Researcher: The target is an RNA polymerase sigma-70 region 2 domain-containing protein from Flavobacterium: MYFFSENNEQFVKSFSGLSEILVKLKKGDASAYKILFDQYYDILCVYSVRYCDSYDMAQDIVQDIFVDFWNEKRYLKIEDSLGAYLHRAVRNNSVVEM

The starting nanobody, numbered sequentially along its chain, is: QVQLQESGGGLVQAGGSLRLSCVASGRTISDDLIVWFRQAPGKERKFVAAIDGGSTLYAESVKGRFTISRDNAKNTVHLQMNSLKPEDTAVYYCHSWDDEEQQYYWGKGTQVTVSS

Backbone model:
């Protein structure tokens, strides 16, 4: 979890860290999935463009990653960081879609 | 450990310009994807602009007004913001994902306030 200053505590709280989100997902908290999407969808799209060179395609790829992540309950089996999982998924799916 | 430091924010009248800088320390960022985000009070963080090698990407709301660039000699990324509007008021953050460390890096942010 990356924190800014004490004066930005509301911003840091609204930007939930990936380890906190993963813990909540493993407890079956579906609201954590919405938080993950709201806070990380745009970030992952930008990283997908690195491989597929199309923002429209990146949006579809990242949306499919999130759908698969939830439907297959991928969060239950994550043994490394959620960030590493998501970036690996973006790279693998963006290269394949090319 | 990578550290990112933004600077160049301030108060400016609508139509004015500001130039933001993001200086990296702890690693060379010349090959990194560097992204600017902004967050207005009470809003979600939004993508602004990104630079990856020689390629750039802009949010539709800033195209033609903002320019992202990189100065590899200074390990710095810049965001030139022209024709500023009150809706550009936000804290601006620079961002990187470090594949080797498997970590996100964010700066502390720099406030931009555009008055009418």
């Amino acid at each position: 979890m990356y924190f800014f200053s004490e004066n930005n505590e509301q911003f840091v709280k609204s930007f939930s860290g990936l380890s906190e989100i993963l813990v909540k997902l493993k407890k079956g908290d579906a609201s954590a999935y919405k938080i993950l999407f709201d806070q990380y969808y745009d970030i992952l799209c930008v990283y997908s463009v690195r491989y597929c060179d199309s923002y429209d395609m990146a949006q579809d790829i990242v949306q499919d990653i999130f759908v698969d992540f939830w439907n297959e309950k991928r969060y239950l089996k994550i043994e490394d960081s959620l960030g590493a999982y998501l970036h690996r998924a973006v790279r693998n799916n963006s290269v394949v879609e090319m | 450990q990578v550290q990112l430091q933004e600077s160049g924010g301030g108060l400016v009248q609508a139509g004015g310009s500001l130039r933001l800088s993001c200086v990296a320390s702890g690693r060379t960022i010349s090959d990194d994807l560097i992204v600017w985000f902004r967050q207005a009070p009470g809003k979600e963080r939004k993508f602004v602009a990104a630079i990856d090698g020689g390629s750039t990407l802009y949010a539709e709301s800033v195209k033609g007004r903002f320019t992202i660039s990189r100065d590899n000699a200074k390990n710095t990324v810049h965001l030139q913001m022209n024709s500023l509007k009150p809706e550009d008021t936000a804290v601006y953050y620079c961002h990187s994902w470090d594949d080797e460390e498997q970590q996100y890096y964010w700066g502390k942010g720099t406030q931009v306030t555009v008055s009418s």

Modeller: Every structure and effect here is computed rather than measured, with outcomes resting on a score for the predicted interface.

Researcher: What do the binder mutations Gly54Ser in CDR2 and Gln102Glu in CDR3 do together?

Modeller: This mutant scores above the starting design and becomes the reference. Position 54 has no stable target contact in either form. In a shifted pose, Glu102 keeps the glutamine's packing against target Ala84 and adds a salt bridge to target Arg88. That charge pairing plausibly helps, although neither mutation is tested alone.

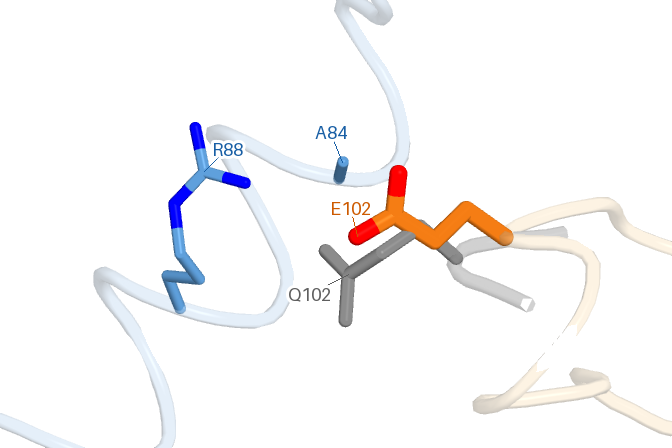
Gln102Glu near target Ala84 and Arg88, with the old side chain gray, the new one orange and target residues blue. In every panel, a dashed line is a polar contact in that particular model; some don't hold up in repeat predictions, and the text doesn't count them.

Researcher: With those carried forward, what about Tyr104Lys in CDR3?

Modeller: It is predicted to bind more weakly than the reference. The tyrosine lies against target Leu18, Tyr40, Ile43 and His87, hydrogen bonding to the histidine. In a different pose, lysine instead reaches the target's Asp38 backbone and Gln39, and forms a salt bridge with its Asp42. A charge seems poorly suited to the largely hydrophobic original patch.

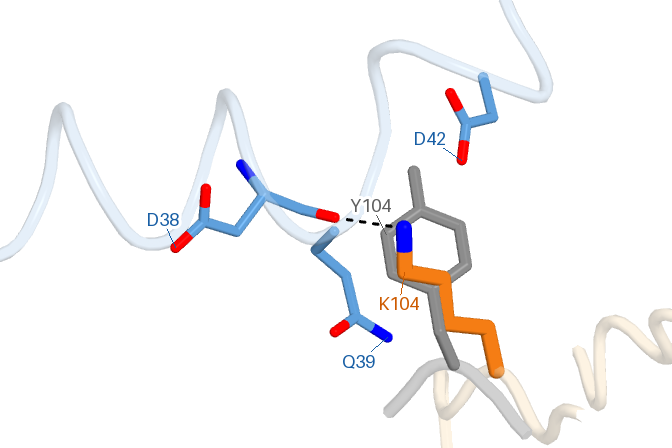
Tyr104Lys with target Asp38, Gln39 and Asp42, the old binder overlaid on the new pose.

Researcher: And Val35Leu in CDR1 with Tyr104Trp?

Modeller: The pair is inferior by the score. Valine only grazes target Val46, whereas leucine rests on it and on target Tyr47. Tryptophan leaves the target's Leu18 and spreads onto its Leu44, Tyr47 and Gly83. The pose shifts, and binder Glu102 loses target Ala84. Extra bulk at either position may displace useful neighbours.

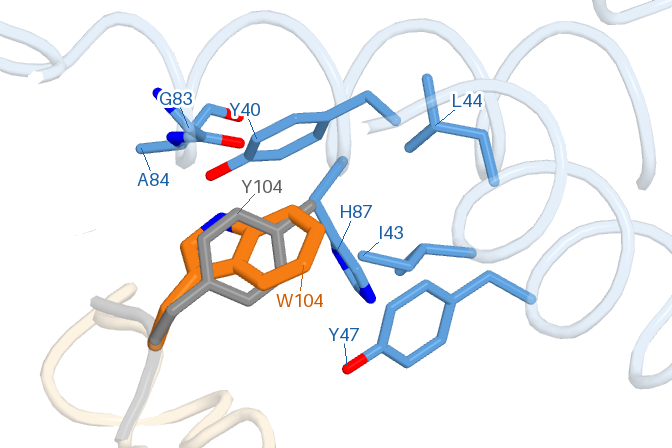
Tyr104Trp with target Tyr40, Leu44, Tyr47, Gly83 and His87, the old binder overlaid on the new pose.

Researcher: How does Trp97Arg in CDR3 fare?

Modeller: It scores far below the reference. Tryptophan covers target Tyr47, Gly83, Ala84 and His87, and its backbone hydrogen bonds to that tyrosine. Arginine retains only the Tyr47 packing, and the bridge from binder Glu102 to target Arg88 disappears. The broad ring probably fits this surface better than a flexible, charged chain.

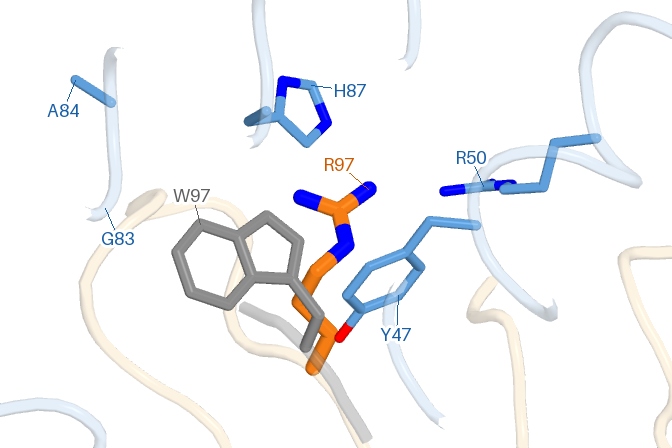
Trp97Arg with target Tyr47, Gly83, Ala84 and His87.

Researcher: What happens with Asp32Gly in CDR1?

Modeller: It is predicted to stabilize the complex and joins the reference. Both residues merely brush target Arg50, so direct contacts do not explain the gain. As the pose adjusts, binder His95 settles against target Tyr40, while binder Asp31 loses a backbone hydrogen bond to target Arg50. Glycine's backbone freedom may let the loop sit more comfortably.

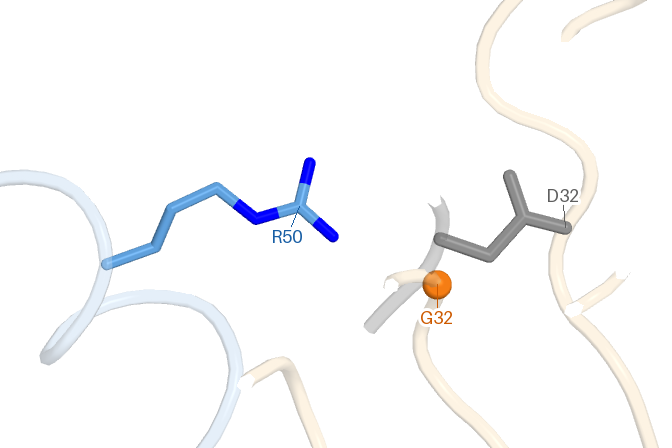
Asp32Gly beside target Arg50.

Researcher: What does Val35Met do on that background?

Modeller: Predicted binding is much weaker. Valine now touches target Ile43, and methionine extends to target Val46 too. The binder shifts, its Leu33 losing target Ile43 and its Phe37 and Arg45 losing contacts with target Gln39. There may be little room for a longer side chain here.

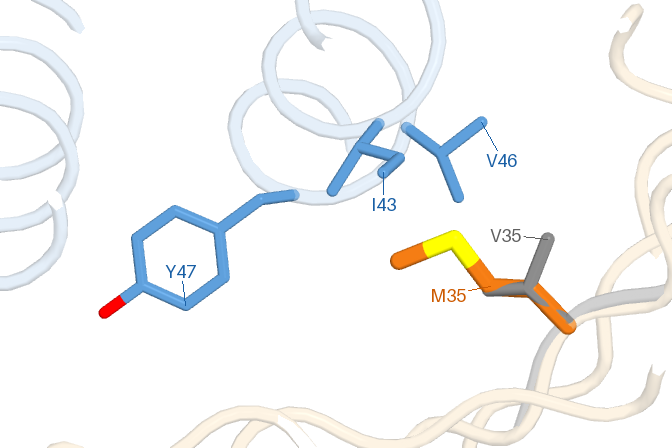
Val35Met with target Ile43, Val46 and Tyr47, the old binder overlaid on the new pose.

Researcher: And Asp99Leu with Tyr104Arg, both in CDR3?

Modeller: Together they are predicted to destabilize the complex greatly. Asp99's salt bridge to target Arg50 is gone, and leucine meets target Met1 and Ser14 in a different pose. Arginine abandons the tyrosine's patch for the backbone of target Asp38 and Gln39. The lost charge pair, the new positive charge or both could be responsible.

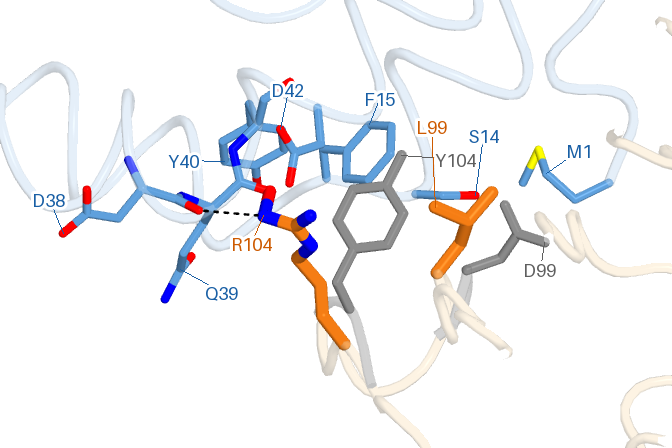
Asp99Leu and Tyr104Arg with target Met1, Ser14, Asp38 and Gln39, the old binder overlaid on the new pose.

Researcher: What about His95Val with Tyr104Leu in the same loop?

Modeller: That mutant is far inferior by the score. His95's hydrogen bond to target Tyr40 is lost, as are Tyr104's contacts with target Leu18, Tyr40 and His87. The binder docks differently, with both new side chains on target Ile43. Hydrophobic character alone appears insufficient across these two positions.

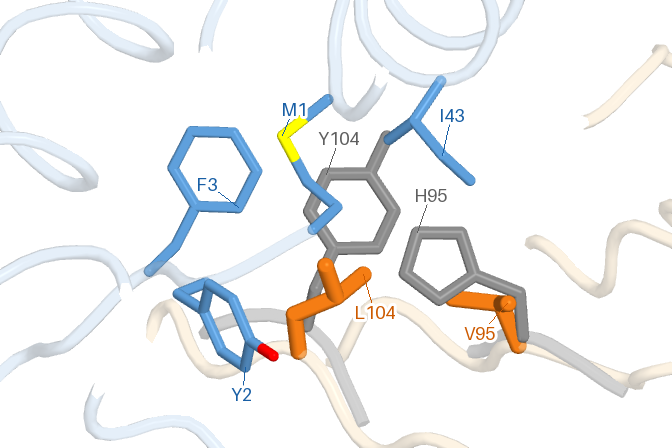
His95Val and Tyr104Leu with target Met1, Tyr2, Phe3 and Ile43, the old binder overlaid on the new pose.

Researcher: How does Tyr104His compare?

Modeller: It scores far below the reference. Histidine still touches target Leu18, Tyr40 and His87, though without the hydrogen bond. The pose shifts, separating binder Leu33 from target Ile43 and binder Phe37 from target Gln39. A smaller, polar ring may suit the patch less well, but the contacts hardly explain so large a drop.

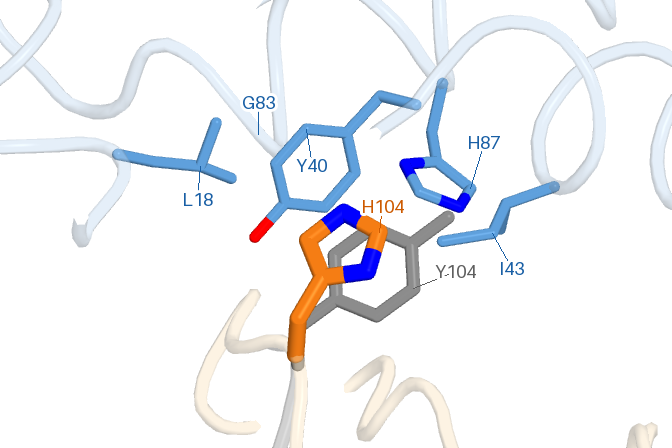
Tyr104His with target Leu18, Tyr40 and His87.

Researcher: And Leu33Ile in CDR1?

Modeller: This mutant is predicted to bind much more weakly. Leucine sits on target Ile43 and Tyr47, while isoleucine sits on target Val46, Tyr47 and Arg50. Binder Phe47 loses target Ile43, and binder Leu57 loses target Asp42. Branching closer to the backbone may alter how the binder seats along this helix.

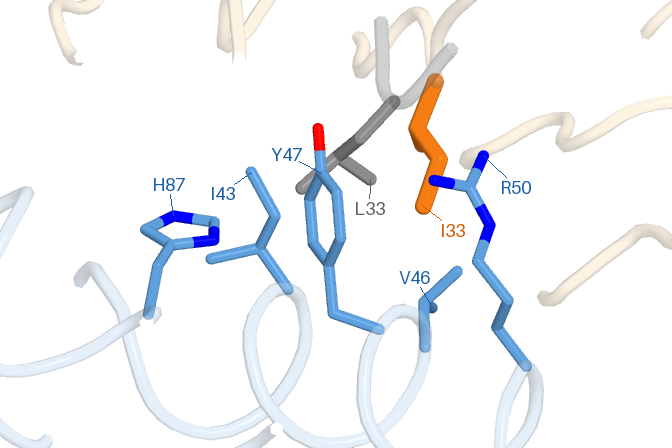
Leu33Ile with target Ile43, Val46, Tyr47 and Arg50.

Researcher: What if Leu33Phe comes with Ala50Ile in CDR2?

Modeller: By the score, the result is far inferior. Phenylalanine keeps the target's Tyr47 but trades its Ile43 for Arg50, and position 50 still only skims the surface around target Val46. The different pose suggests that the added bulk is hard to accommodate, without showing which mutation matters more.

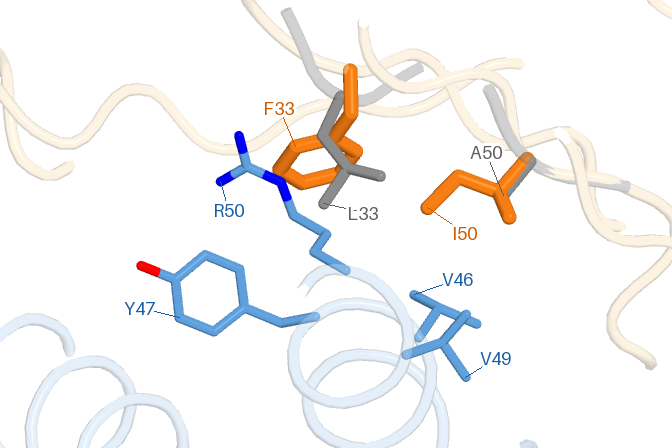
Leu33Phe and Ala50Ile with target Val46, Tyr47, Val49 and Arg50, the old binder overlaid on the new pose.

Researcher: What is the effect of Asp52Ala in CDR2?

Modeller: It is predicted to destabilize the complex substantially. Aspartate forms a salt bridge with target Arg50, whereas alanine offers only a nonpolar contact with target Val46. Binder Trp97 and Asp99 gain hydrogen bonds without making up the difference, which suggests that the charge pair matters.

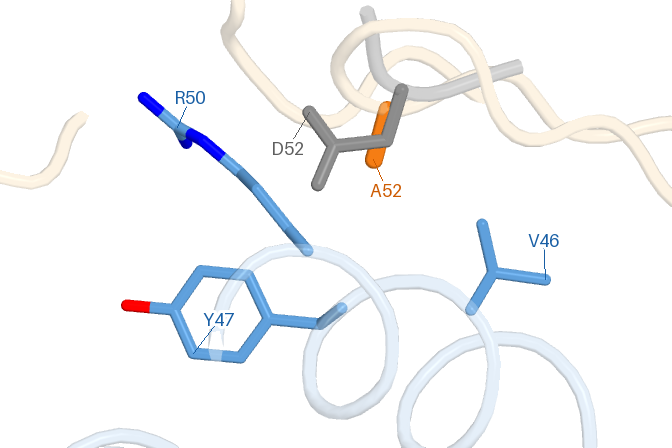
Asp52Ala with target Val46, Tyr47 and Arg50.

Researcher: And Leu57Phe, also in CDR2?

Modeller: The mutant scores far below the reference. Both side chains touch the target's Val46 and Tyr55, but phenylalanine exchanges its Asp42 for Val49. Binder Leu33, Phe37 and Arg45 also lose contacts. The rigid ring may fit this spot less well than leucine.

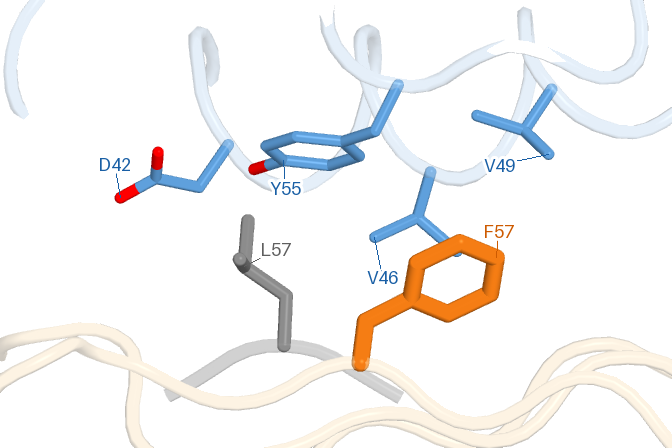
Leu57Phe with target Asp42, Val46, Val49 and Tyr55.

Researcher: How does Tyr104Met fare?

Modeller: It is predicted to bind more tightly and becomes the reference. Methionine keeps the target's Leu18 and Tyr40 and swaps its His87 for Tyr47, so the tyrosine's hydrogen bond is dispensable. In the shifted pose, binder Glu44 gains a salt bridge to target Lys13, and binder Leu33 moves from target Ile43 to Arg50. A flexible, unbranched, nonpolar chain may adapt to this patch better than the other residues tried.

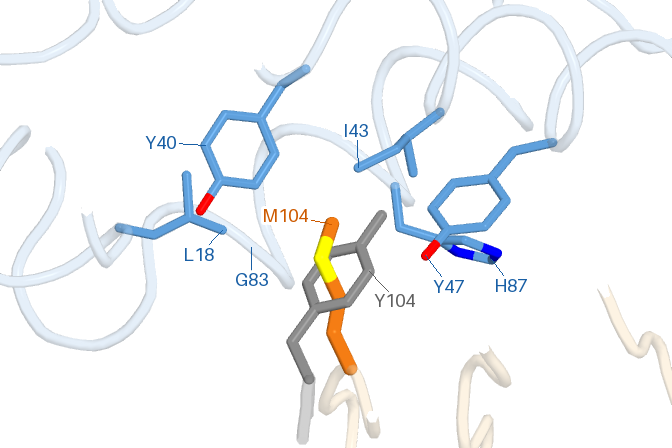
Tyr104Met with target Leu18, Tyr40, Tyr47 and His87.

Researcher: What does Leu33Ile do with Met104 in place?

Modeller: It is far inferior to the new reference by the score. Leucine now spans target Val46, Tyr47 and Arg50, but isoleucine holds only the arginine. Binder Gln39 and Glu44 also lose their links to target Lys13. A large loss on both backgrounds suggests that leucine's shape matters, since the two residues are the same size.

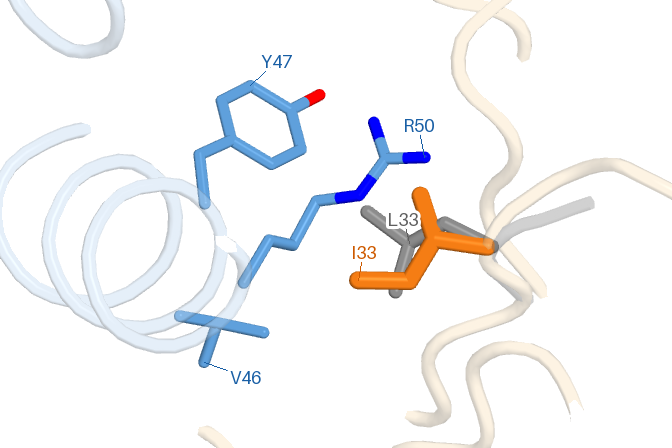
Leu33Ile with target Val46, Tyr47 and Arg50, the old binder overlaid on the new pose.

Researcher: What about Leu57Arg?

Modeller: Much weaker binding is predicted. Leucine rests against target Val49 and Tyr55, while arginine meets target Val46 and Tyr55 in a different pose. It finds no salt bridge, so its charge probably goes uncompensated on a hydrophobic surface.

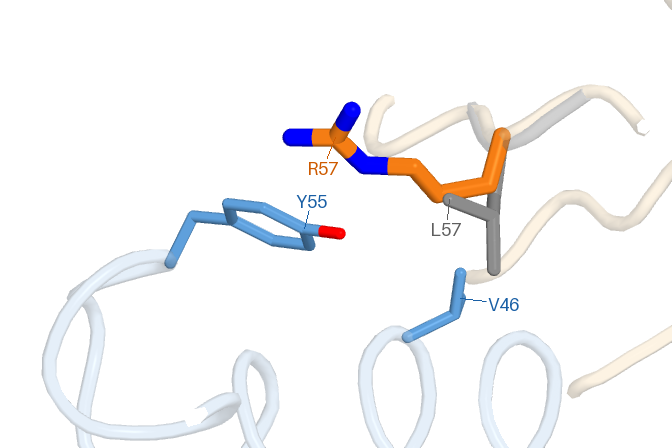
Leu57Arg with target Val46 and Tyr55, the old binder overlaid on the new pose.

Researcher: And Thr28Asn in CDR1 with Ser55Arg in CDR2?

Modeller: This pair scores below the reference. Neither original residue has a stable target contact, nor does Asn28. Arg55 gains a salt bridge to target Asp53 and a hydrogen bond to the backbone of target Arg50. However, the pose shifts, and binder Leu33 loses target Arg50 while binder Gln39 loses target Lys13. Such losses may outweigh the new bonds.

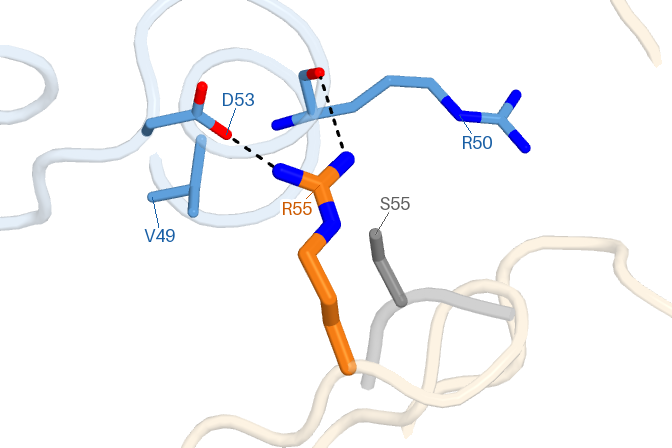
Ser55Arg with target Val49, Arg50 and Asp53.

Researcher: What happens with Leu57Phe plus Trp97Met?

Modeller: The combination is predicted to destabilize the complex severely. Phenylalanine leaves target Tyr55 for Val46. Methionine retains target Tyr47 and His87, but loses target Gly83 and the hydrogen bond to the histidine. Framework contacts with target Lys13 go as well. Leu57Phe was already costly on an earlier reference, so Trp97Met's share is uncertain.

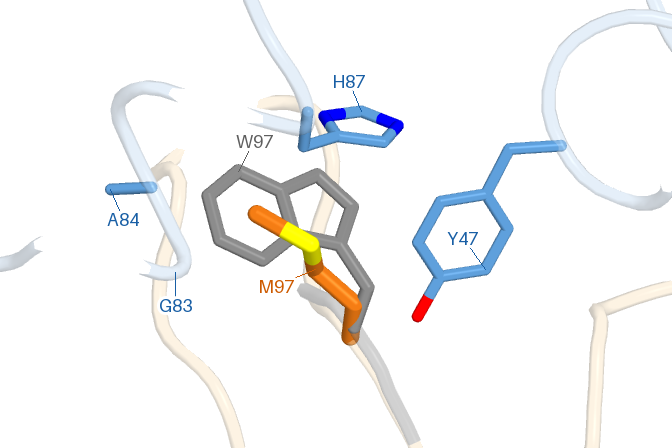
Trp97Met with target Tyr47, Gly83, Ala84 and His87, the old binder overlaid on the new pose.

Researcher: Which design is best overall?

Modeller: The one carrying Asp32Gly, Gly54Ser, Gln102Glu and Tyr104Met scores far above the start and has a confidently predicted interface: QVQLQESGGGLVQAGGSLRLSCVASGRTISDGLIVWFRQAPGKERKFVAAIDGSSTLYAESVKGRFTISRDNAKNTVHLQMNSLKPEDTAVYYCHSWDDEEEQMYWGKGTQVTVSS

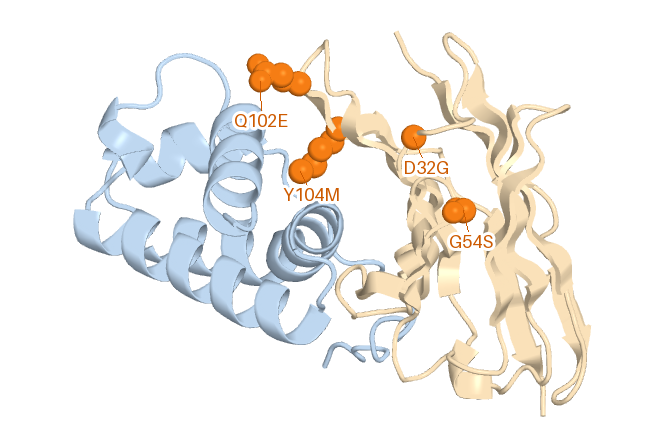
The final complex, with the target pale blue, the binder pale orange and side chains that differ from the start as orange spheres.

Researcher: What does this target want from a binder?

Modeller: The predictions favor closely fitted hydrophobic side chains along the target helix bearing Ile43, Val46, Tyr47 and Val49. On the binder, that means leucine at 33 and 57 and a compact valine at 35, supported by framework Phe37, Phe47 and Trp106. They also favor tryptophan at 97 against target Tyr47, Gly83 and His87, flexible methionine at 104 against target Leu18, Tyr40 and Tyr47, and glycine at 32.

Around that core, the favored design pairs acidic side chains with the target's positive charges: binder Asp52 and Asp99 with target Arg50, binder Glu102 with target Arg88, and binder Glu44 with target Lys13. Of these, only Asp52 is tested alone.

The predictions argue against removing that aspartate, placing positive charges at 57, 97 or 104, enlarging 35 or 57, or substituting isoleucine at 33 or histidine at 104. Several mutants gain local contacts yet score lower, so each new contact needs weighing against what the rest of the interface gives up.